The target is a UDP-glucose/GDP-mannose dehydrogenase C-terminal domain-containing protein from Dinophyceae.

Target sequence: MLVNETMPDCVVEQAKRELALSGRTLAGVKCGVLGMAFKPNNDDWRESLAFKLRRLLLWEGAEVICTDVYLQRDGFVGLKQLLEEADFIFVGCPHAEYSKISFRTEQKVFDCWGFFVDAQLVVH

Starting nanobody binder, numbered sequentially along the chain: EVQLVESGGGLVQTGDSLRLSCAASGSDISYLNLAWFRQAPGKQRELVARVKSDGSTEYADFAKVRFTISRDTAKQTVYLQMSSLRPEDTAVYYCAVLKGDRMYWGQGTQVTVSS

Predicted complex (target, then binder):
């Protein structure tokens, strides 16, 4: 499935609608972006929609942490730390290494890639 | 590096008006996305108002009628005009600007509204 360049806008708006059901916004929400590379299983970051996604989350006032298997940047964290701290998780790039992740029931996962197809969480 | 300094907070009474200022330095804010957020003790930070690079604005529901965000590019300052203040508006108010891939925050200014 090809993800178009409106994907970051769509998933952020979906997260905002989810929070609005309980009178909340993204401001102050602990968000994690899982995978930052342009495409899976490499370190190419140019034209990556995950960086746009991070920017949109920051704009909403969220507390954003990011991880990637292949790409390193100042401020990226390890996968373990992201899974421990984030309440909302956005799949930025579906690296194969993420297939073994078990998310906590209180975590909300936004997976426009369909990578976690058997998960109980909302994907769009 | 963008630096933001909020001012204009203080103790006011219910029904009062107050204007917050956010002086920006280190970058031209004329075409940047700017926002005010607030955080009351023990509560999550929440959006109050924002003005986008194209001049369009957005307000939280509680702010739509009572608050106005604006920018003065000559003074490199962002304003939040608050009217009809209520005790629930008590919070630290933060100015924020999004430039490139970074969100820059000021240190905050305290607004306290007594009943």
């Amino acid at each position: 499935m090809l993800v178009n360049e409106t994907m970051p806008d769509c998933v952020v708006e979906q997260a905002k609608r989810e929070l609005a059901l309980s009178g909340r916004t993204l401001a102050g929400v602990k968000c994690g972006v899982l995978g930052m590379a342009f495409k899976p299983n490499n370190d190419d970051w140019r034209e990556s929609l995950a960086f746009k996604l991070r920017r949109l989350l920051l704009w909403e006032g969220a507390e954003v942490i990011c991880t990637d298997v292949y790409l390193q940047r100042d401020g990226f964290v390890g996968l373990k730390q992201l899974l421990e701290e984030a309440d909302f998780i956005f799949v930025g790039c579906p690296h194969a290494e993420y297939s073994k992740i078990s998310f906590r029931t209180e975590q909300k996962v936004f997976d426009c890639w369909g990578f976690f197809v058997d998960a109980q969480l909302v994907v769009h | 590096e963008v630096q933001l300094v909020e001012s204009g907070g203080g103790l006011v009474q219910t029904g009062d008006s107050l204007r917050l200022s956010c002086a920006a330095s280190g970058s031209d804010i004329s075409y940047l996305n700017l926002a005010w957020f607030r955080q009351a003790p023990g509560k999550q930070r929440e959006l109050v108002a924002r003005v986008k690079s194209d001049g369009s604005t957005e307000y939280a529901d509680f702010a739509k009628v009572r608050f106005t965000i604006s920018r003065d590019t000559a003074k490199q300052t962002v304003y939040l005009q608050m009217s009809s203040l209520r005790p629930e508006d008590t919070a630290v108010y933060y100015c924020a600007v999004l430039k490139g891939d970074r969100m820059y925050w000021g240190q905050g200014t305290q607004v306290t509204v007594s009943s």

All structures and binding outcomes here are computed predictions, not measurements.

## Leu98→Glu

In the starting design, our initial reference, the binder's CDR3 residue Leu98 packs against target Arg55 and Trp59. With Leu98→Glu, predicted binding deteriorates sharply. No reliable complex emerges, probably because burying a carboxylate against tryptophan costs more than the nearby arginine can repay.

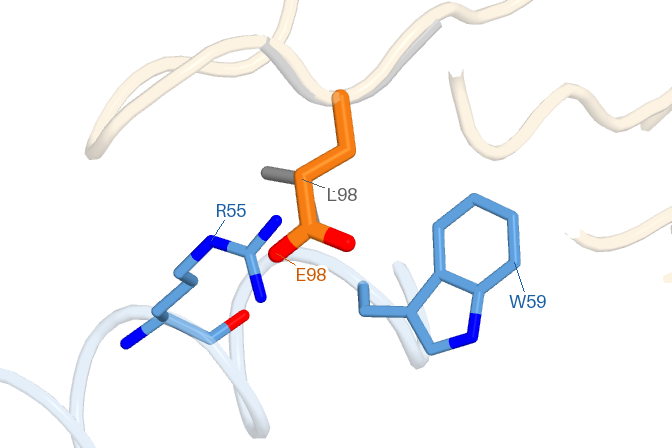
Leu98→Glu overlaid on the reference pose, with the old side chain gray, the new one orange, and target Arg55 and Trp59 blue. Here and below, any dashes link polar atoms that lie close in one sampled model; the text follows the consensus of the predictions, so the two can differ.

## Leu34→Glu + Asp101→Glu

Leu34 in CDR1 only grazes target Trp59, while Asp101 in CDR3 makes a backbone hydrogen bond with target Arg54. This variant shows essentially no change in computed affinity and is set aside. Glu34 remains peripheral, and Glu101 exchanges the hydrogen bond for packing against Arg55, perhaps an even trade.

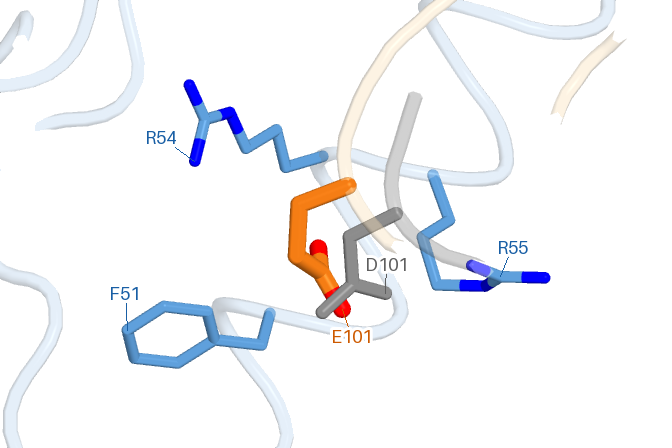
Asp101→Glu beside target Phe51, Arg54 and Arg55.

## Leu34→Val

Here valine alone replaces the leucine that brushes target Trp59. The mutation makes for a binder of about the same predicted strength, so the reference stands. Valine's contact is equally faint, suggesting that this side chain contributes little.

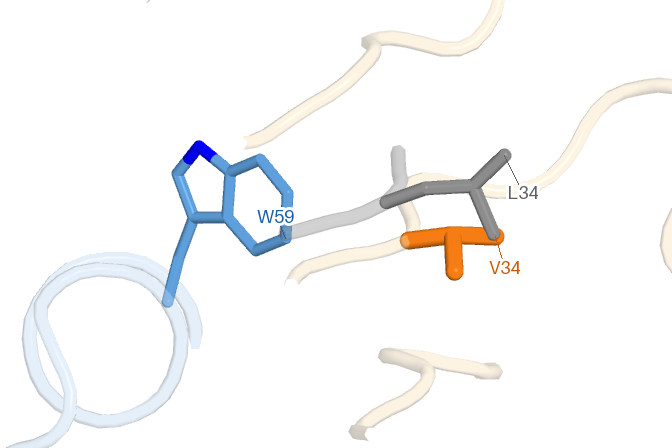
Leu34→Val near target Trp59.

## Leu34→Val + Asp101→Phe

Valine at the peripheral position 34 is now combined with phenylalanine in place of Asp101, the hydrogen-bond partner of target Arg54. The pair is predicted to be beneficial and becomes the reference. Val34 still skims Trp59, while Phe101 lies against the target's Phe51, Arg54 and Arg55. Since Leu34→Val alone was neutral, the gain probably comes from the ring, which suits both an aromatic neighbor and the long stems of arginines.

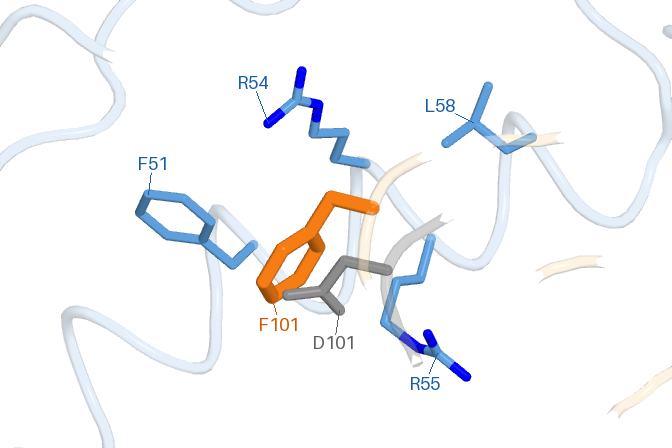
Asp101→Phe with target Phe51, Arg54, Arg55 and Leu58.

## Leu98→Pro

In the new reference, Leu98 contacts target Leu58 as well as Arg55 and Trp59. With proline there, modeled recognition of the target is far poorer, and the binder cannot be placed with confidence. Proline lacks leucine's reach and restricts the backbone, so it may both vacate the contact and distort CDR3.

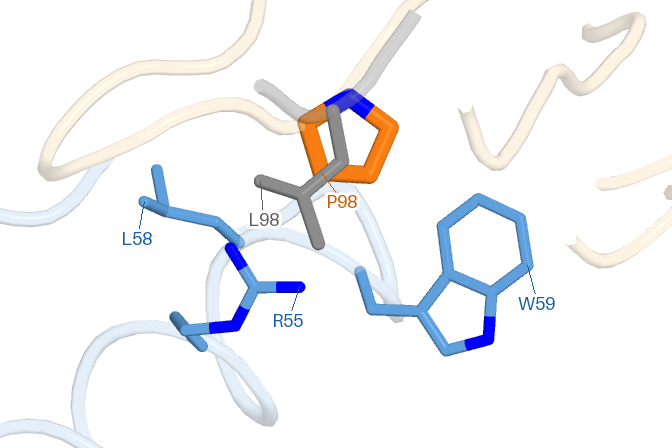
Leu98→Pro overlaid on the reference pose, with target Arg55, Leu58 and Trp59.

## Arg102→Val + Met103→Phe

Within CDR3, Arg102 has only a glancing contact with target Leu58, whereas Met103 rests on Leu58 and Trp59. If tested, this variant is expected to come out far behind the reference. Its binding mode is uncertain. A rigid ring may fit poorly where flexible methionine sat, but the two mutations cannot be separated here.

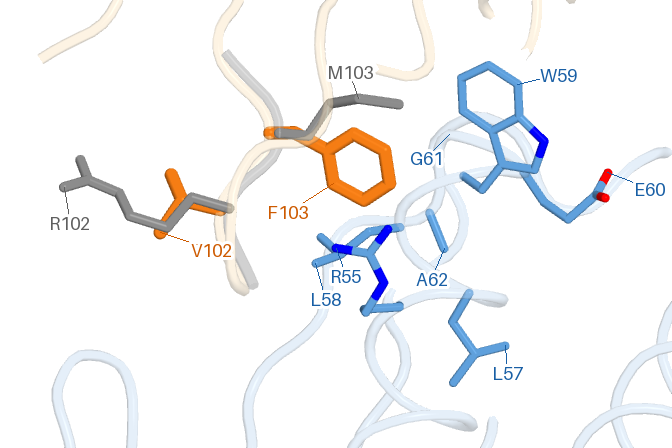
Arg102→Val + Met103→Phe overlaid on the reference pose, with target residues including Arg55, Leu58 and Trp59.

## Leu98→Gln

Glutamine offers an uncharged side chain of similar size to the leucine that meets target Arg55, Leu58 and Trp59. Predicted binding falls steeply, with no dependable placement on the target. Charge is therefore unlikely to be the whole problem with Glu98, as even a neutral polar group seems unsuited to this patch.

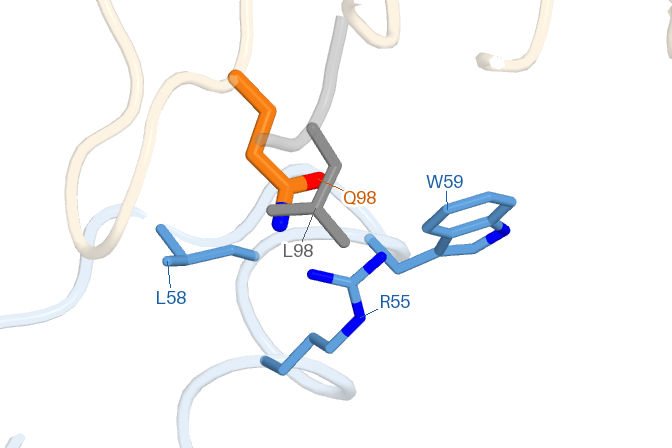
Leu98→Gln with target Arg55, Leu58 and Trp59.

## Met103→Trp

This mutation puts the largest aromatic side chain where methionine lies against target Leu58 and Trp59. The result is a large loss in computed affinity. The complex is no longer well defined, which suggests that the site cannot accommodate a bulky ring, as also suspected for Phe103.

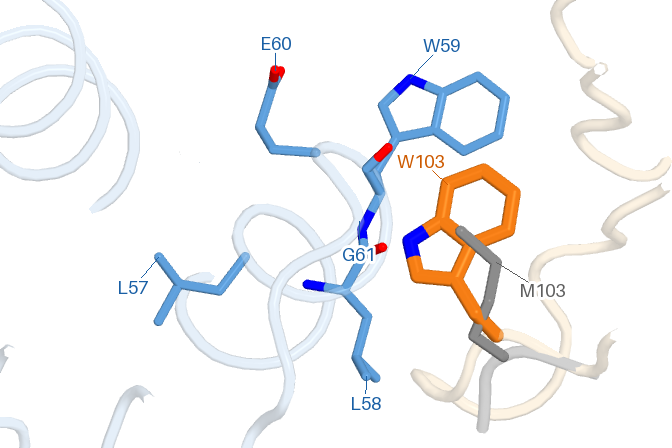
Met103→Trp overlaid on the reference pose, with target residues including Leu58, Trp59 and Glu60.

## Val51→Met

The binder's Val51, in CDR2, has minimal contact with target Trp59. Methionine here makes for a better predicted binder and is carried into the reference. Met51 is just as remote from the target, so the contacts do not explain the gain. An indirect effect on neighboring binder residue Arg50 is conceivable.

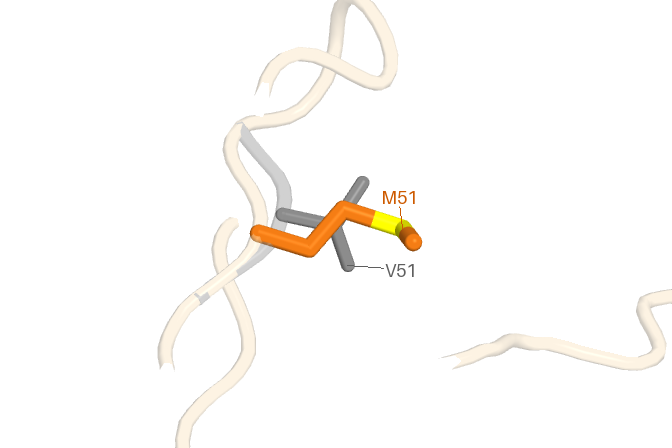
Val51→Met, with no target residue close enough to be drawn.

## Leu98→Ala + Lys99→Arg

This variant trims Leu98, which sits against target Arg55, Leu58 and Trp59, and swaps the adjacent lysine, which merely brushes Arg55. The computed verdict is strongly detrimental, and no credible complex is found. Losing leucine's nonpolar surface would fit the earlier results, although Arg99 may also contribute.

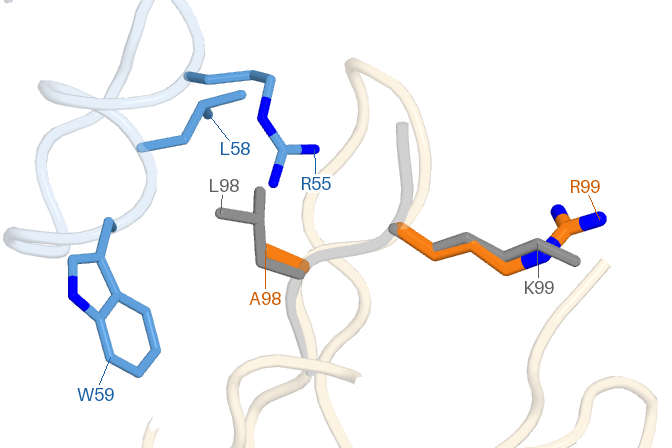
Leu98→Ala + Lys99→Arg overlaid on the reference pose, with target Arg55, Leu58 and Trp59.

## Gly100→Glu

Gly100 in CDR3 forms a backbone hydrogen bond to target Arg55. With glutamate there, predicted recognition is much poorer than in the reference. The hydrogen bond survives, but the binder's Phe101 loses its packing against Arg55. The loop may need glycine's small size or backbone freedom to position its neighbor, outweighing any attraction between the charges.

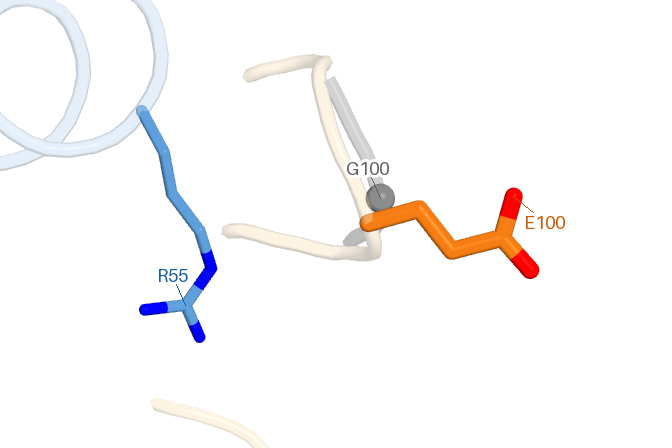
Gly100→Glu beside target Arg55.

## Val34→Ile

Isoleucine adds a carbon to the valine on the fringe of target Trp59. The variant is expected to finish about level with the reference, and valine stays. The extra bulk leaves the contact marginal, presumably adding no useful buried surface.

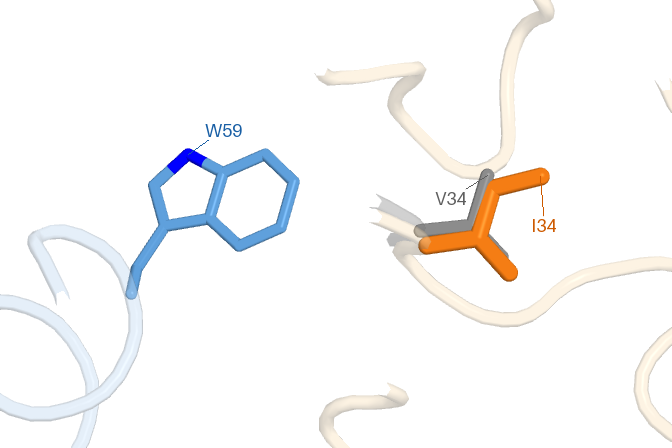
Val34→Ile near target Trp59.

## Leu98→Tyr

Tyrosine brings an aromatic ring to the leucine's site against target Arg55, Leu58 and Trp59. Modeled binding deteriorates severely, and the binder's position becomes unreliable. Although stacking with tryptophan might seem attractive, the site apparently demands leucine's shape as well as its nonpolar character.

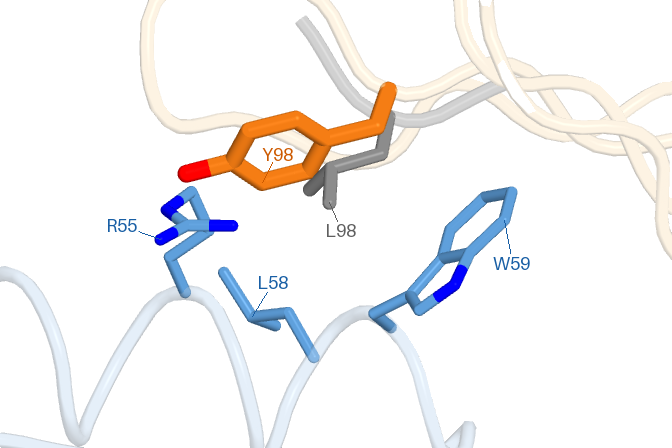
Leu98→Tyr with target Arg55, Leu58 and Trp59.

## Arg50→Ile

Arg50 in CDR2 forms a salt bridge with target Glu60, packs against Trp59 and donates a hydrogen bond to its backbone. It also lies near the like-charged target Lys16. Isoleucine brings a major loss in predicted affinity, with no convincing docked arrangement. Removing the repulsion from Lys16 probably cannot compensate for losing the polar anchor.

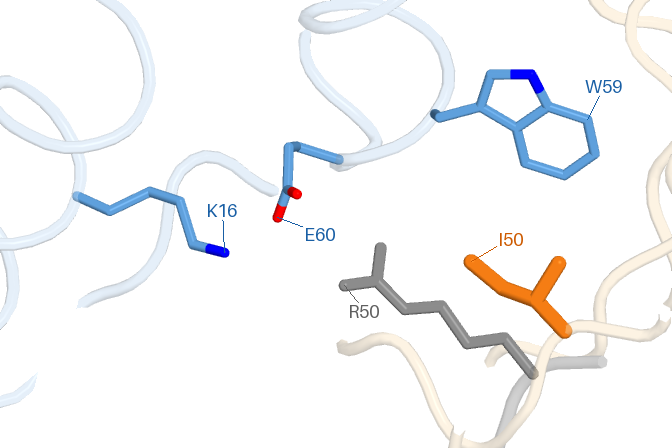
Arg50→Ile with target Lys16, Trp59 and Glu60.

## Arg50→His + Leu98→Ile

Histidine replaces the arginine that engages target Trp59 and Glu60, and isoleucine replaces the leucine against Arg55, Leu58 and Trp59. Together they make for a far worse predicted binder whose orientation is unresolved. Histidine is shorter and mostly uncharged, and isoleucine branches closer to the backbone, so either could be responsible.

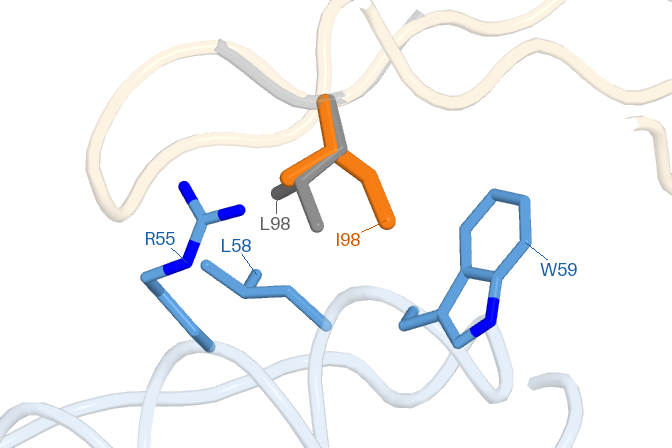
Leu98→Ile overlaid on the reference pose, with target Arg55, Leu58 and Trp59.

## Val34→Tyr

A large aromatic residue now replaces the valine that skims target Trp59. The change is predicted to be inconsequential and is not kept. Even tyrosine makes little contact, suggesting that side chains here point away from the interface.

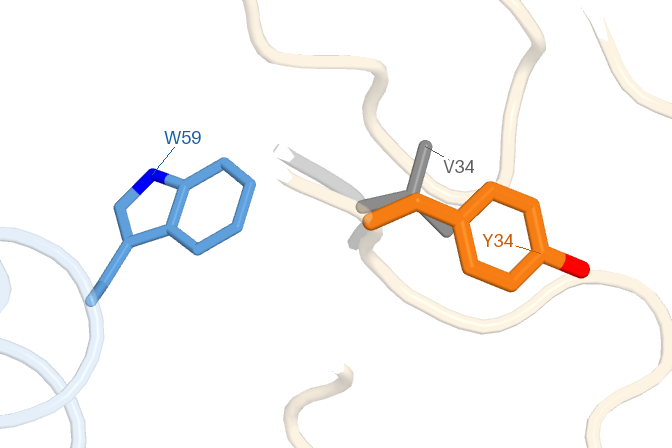
Val34→Tyr near target Trp59.

## Phe101→Gln

The binder's Phe101 lies against target Phe51, Arg54 and Arg55. With glutamine in its place, predicted recognition improves, and this variant becomes the reference. Gln101 preserves that packing and adds a hydrogen bond to the backbone of Phe51. Aromaticity thus appears dispensable. The amide can donate a hydrogen bond, unlike the similarly shaped glutamate, which may explain its advantage.

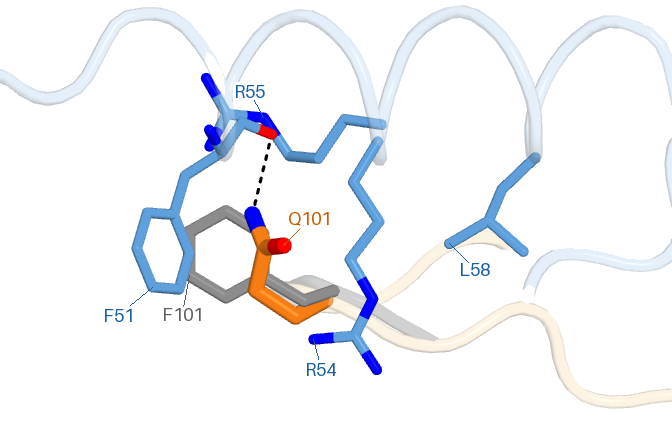
Phe101→Gln with target Phe51, Arg54, Arg55 and Leu58.

## What the predictions favor

The best design carries Leu34→Val + Val51→Met + Phe101→Gln, the last replacing an original aspartate. It has a confidently modeled interface and is predicted to bind far better than the starting nanobody.

Final sequence: EVQLVESGGGLVQTGDSLRLSCAASGSDISYLNVAWFRQAPGKQRELVARMKSDGSTEYADFAKVRFTISRDTAKQTVYLQMSSLRPEDTAVYYCAVLKGQRMYWGQGTQVTVSS

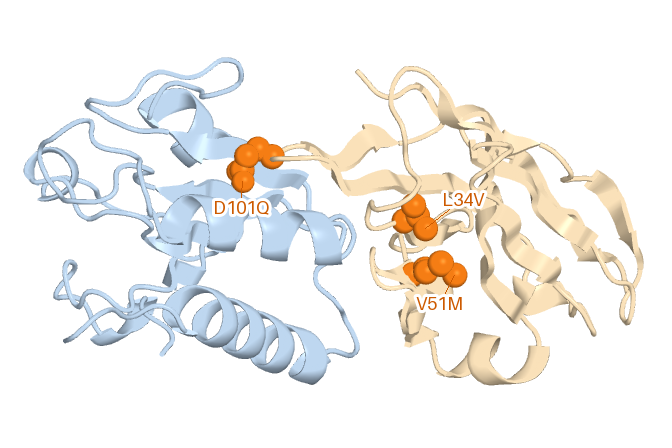
The final complex, with the target pale blue, the binder pale orange and side chains that differ from the start as orange spheres.

The predictions favor a closely fitted nonpolar surface around the target's helical Leu58 and Trp59, supplied by binder Leu98 and Met103. Beside it, they favor Arg50, whose long, charged side chain reaches target Glu60 and the Trp59 backbone. At binder position 101, facing target Phe51, Arg54 and Arg55, neutral side chains that pack well do better than acids, and hydrogen-bonding glutamine does best. Glycine is preferred to glutamate at 100, methionine helps at 51 for unclear reasons, and position 34 is tolerant.

The remaining contacts were never varied. Binder Asn33 and Ala35 meet target Trp59, while framework residues Phe37, Gln44, Arg45 and Trp105 cover the target's Arg24, Ala27, Glu60 and Gly61.

The changes to avoid are polar, backbone-restricting or aromatic residues at binder position 98, bulky rings at 103, and loss of Arg50. Nor do the target's arginines justify adding acidic residues to CDR3, where no glutamate tried improves predicted binding.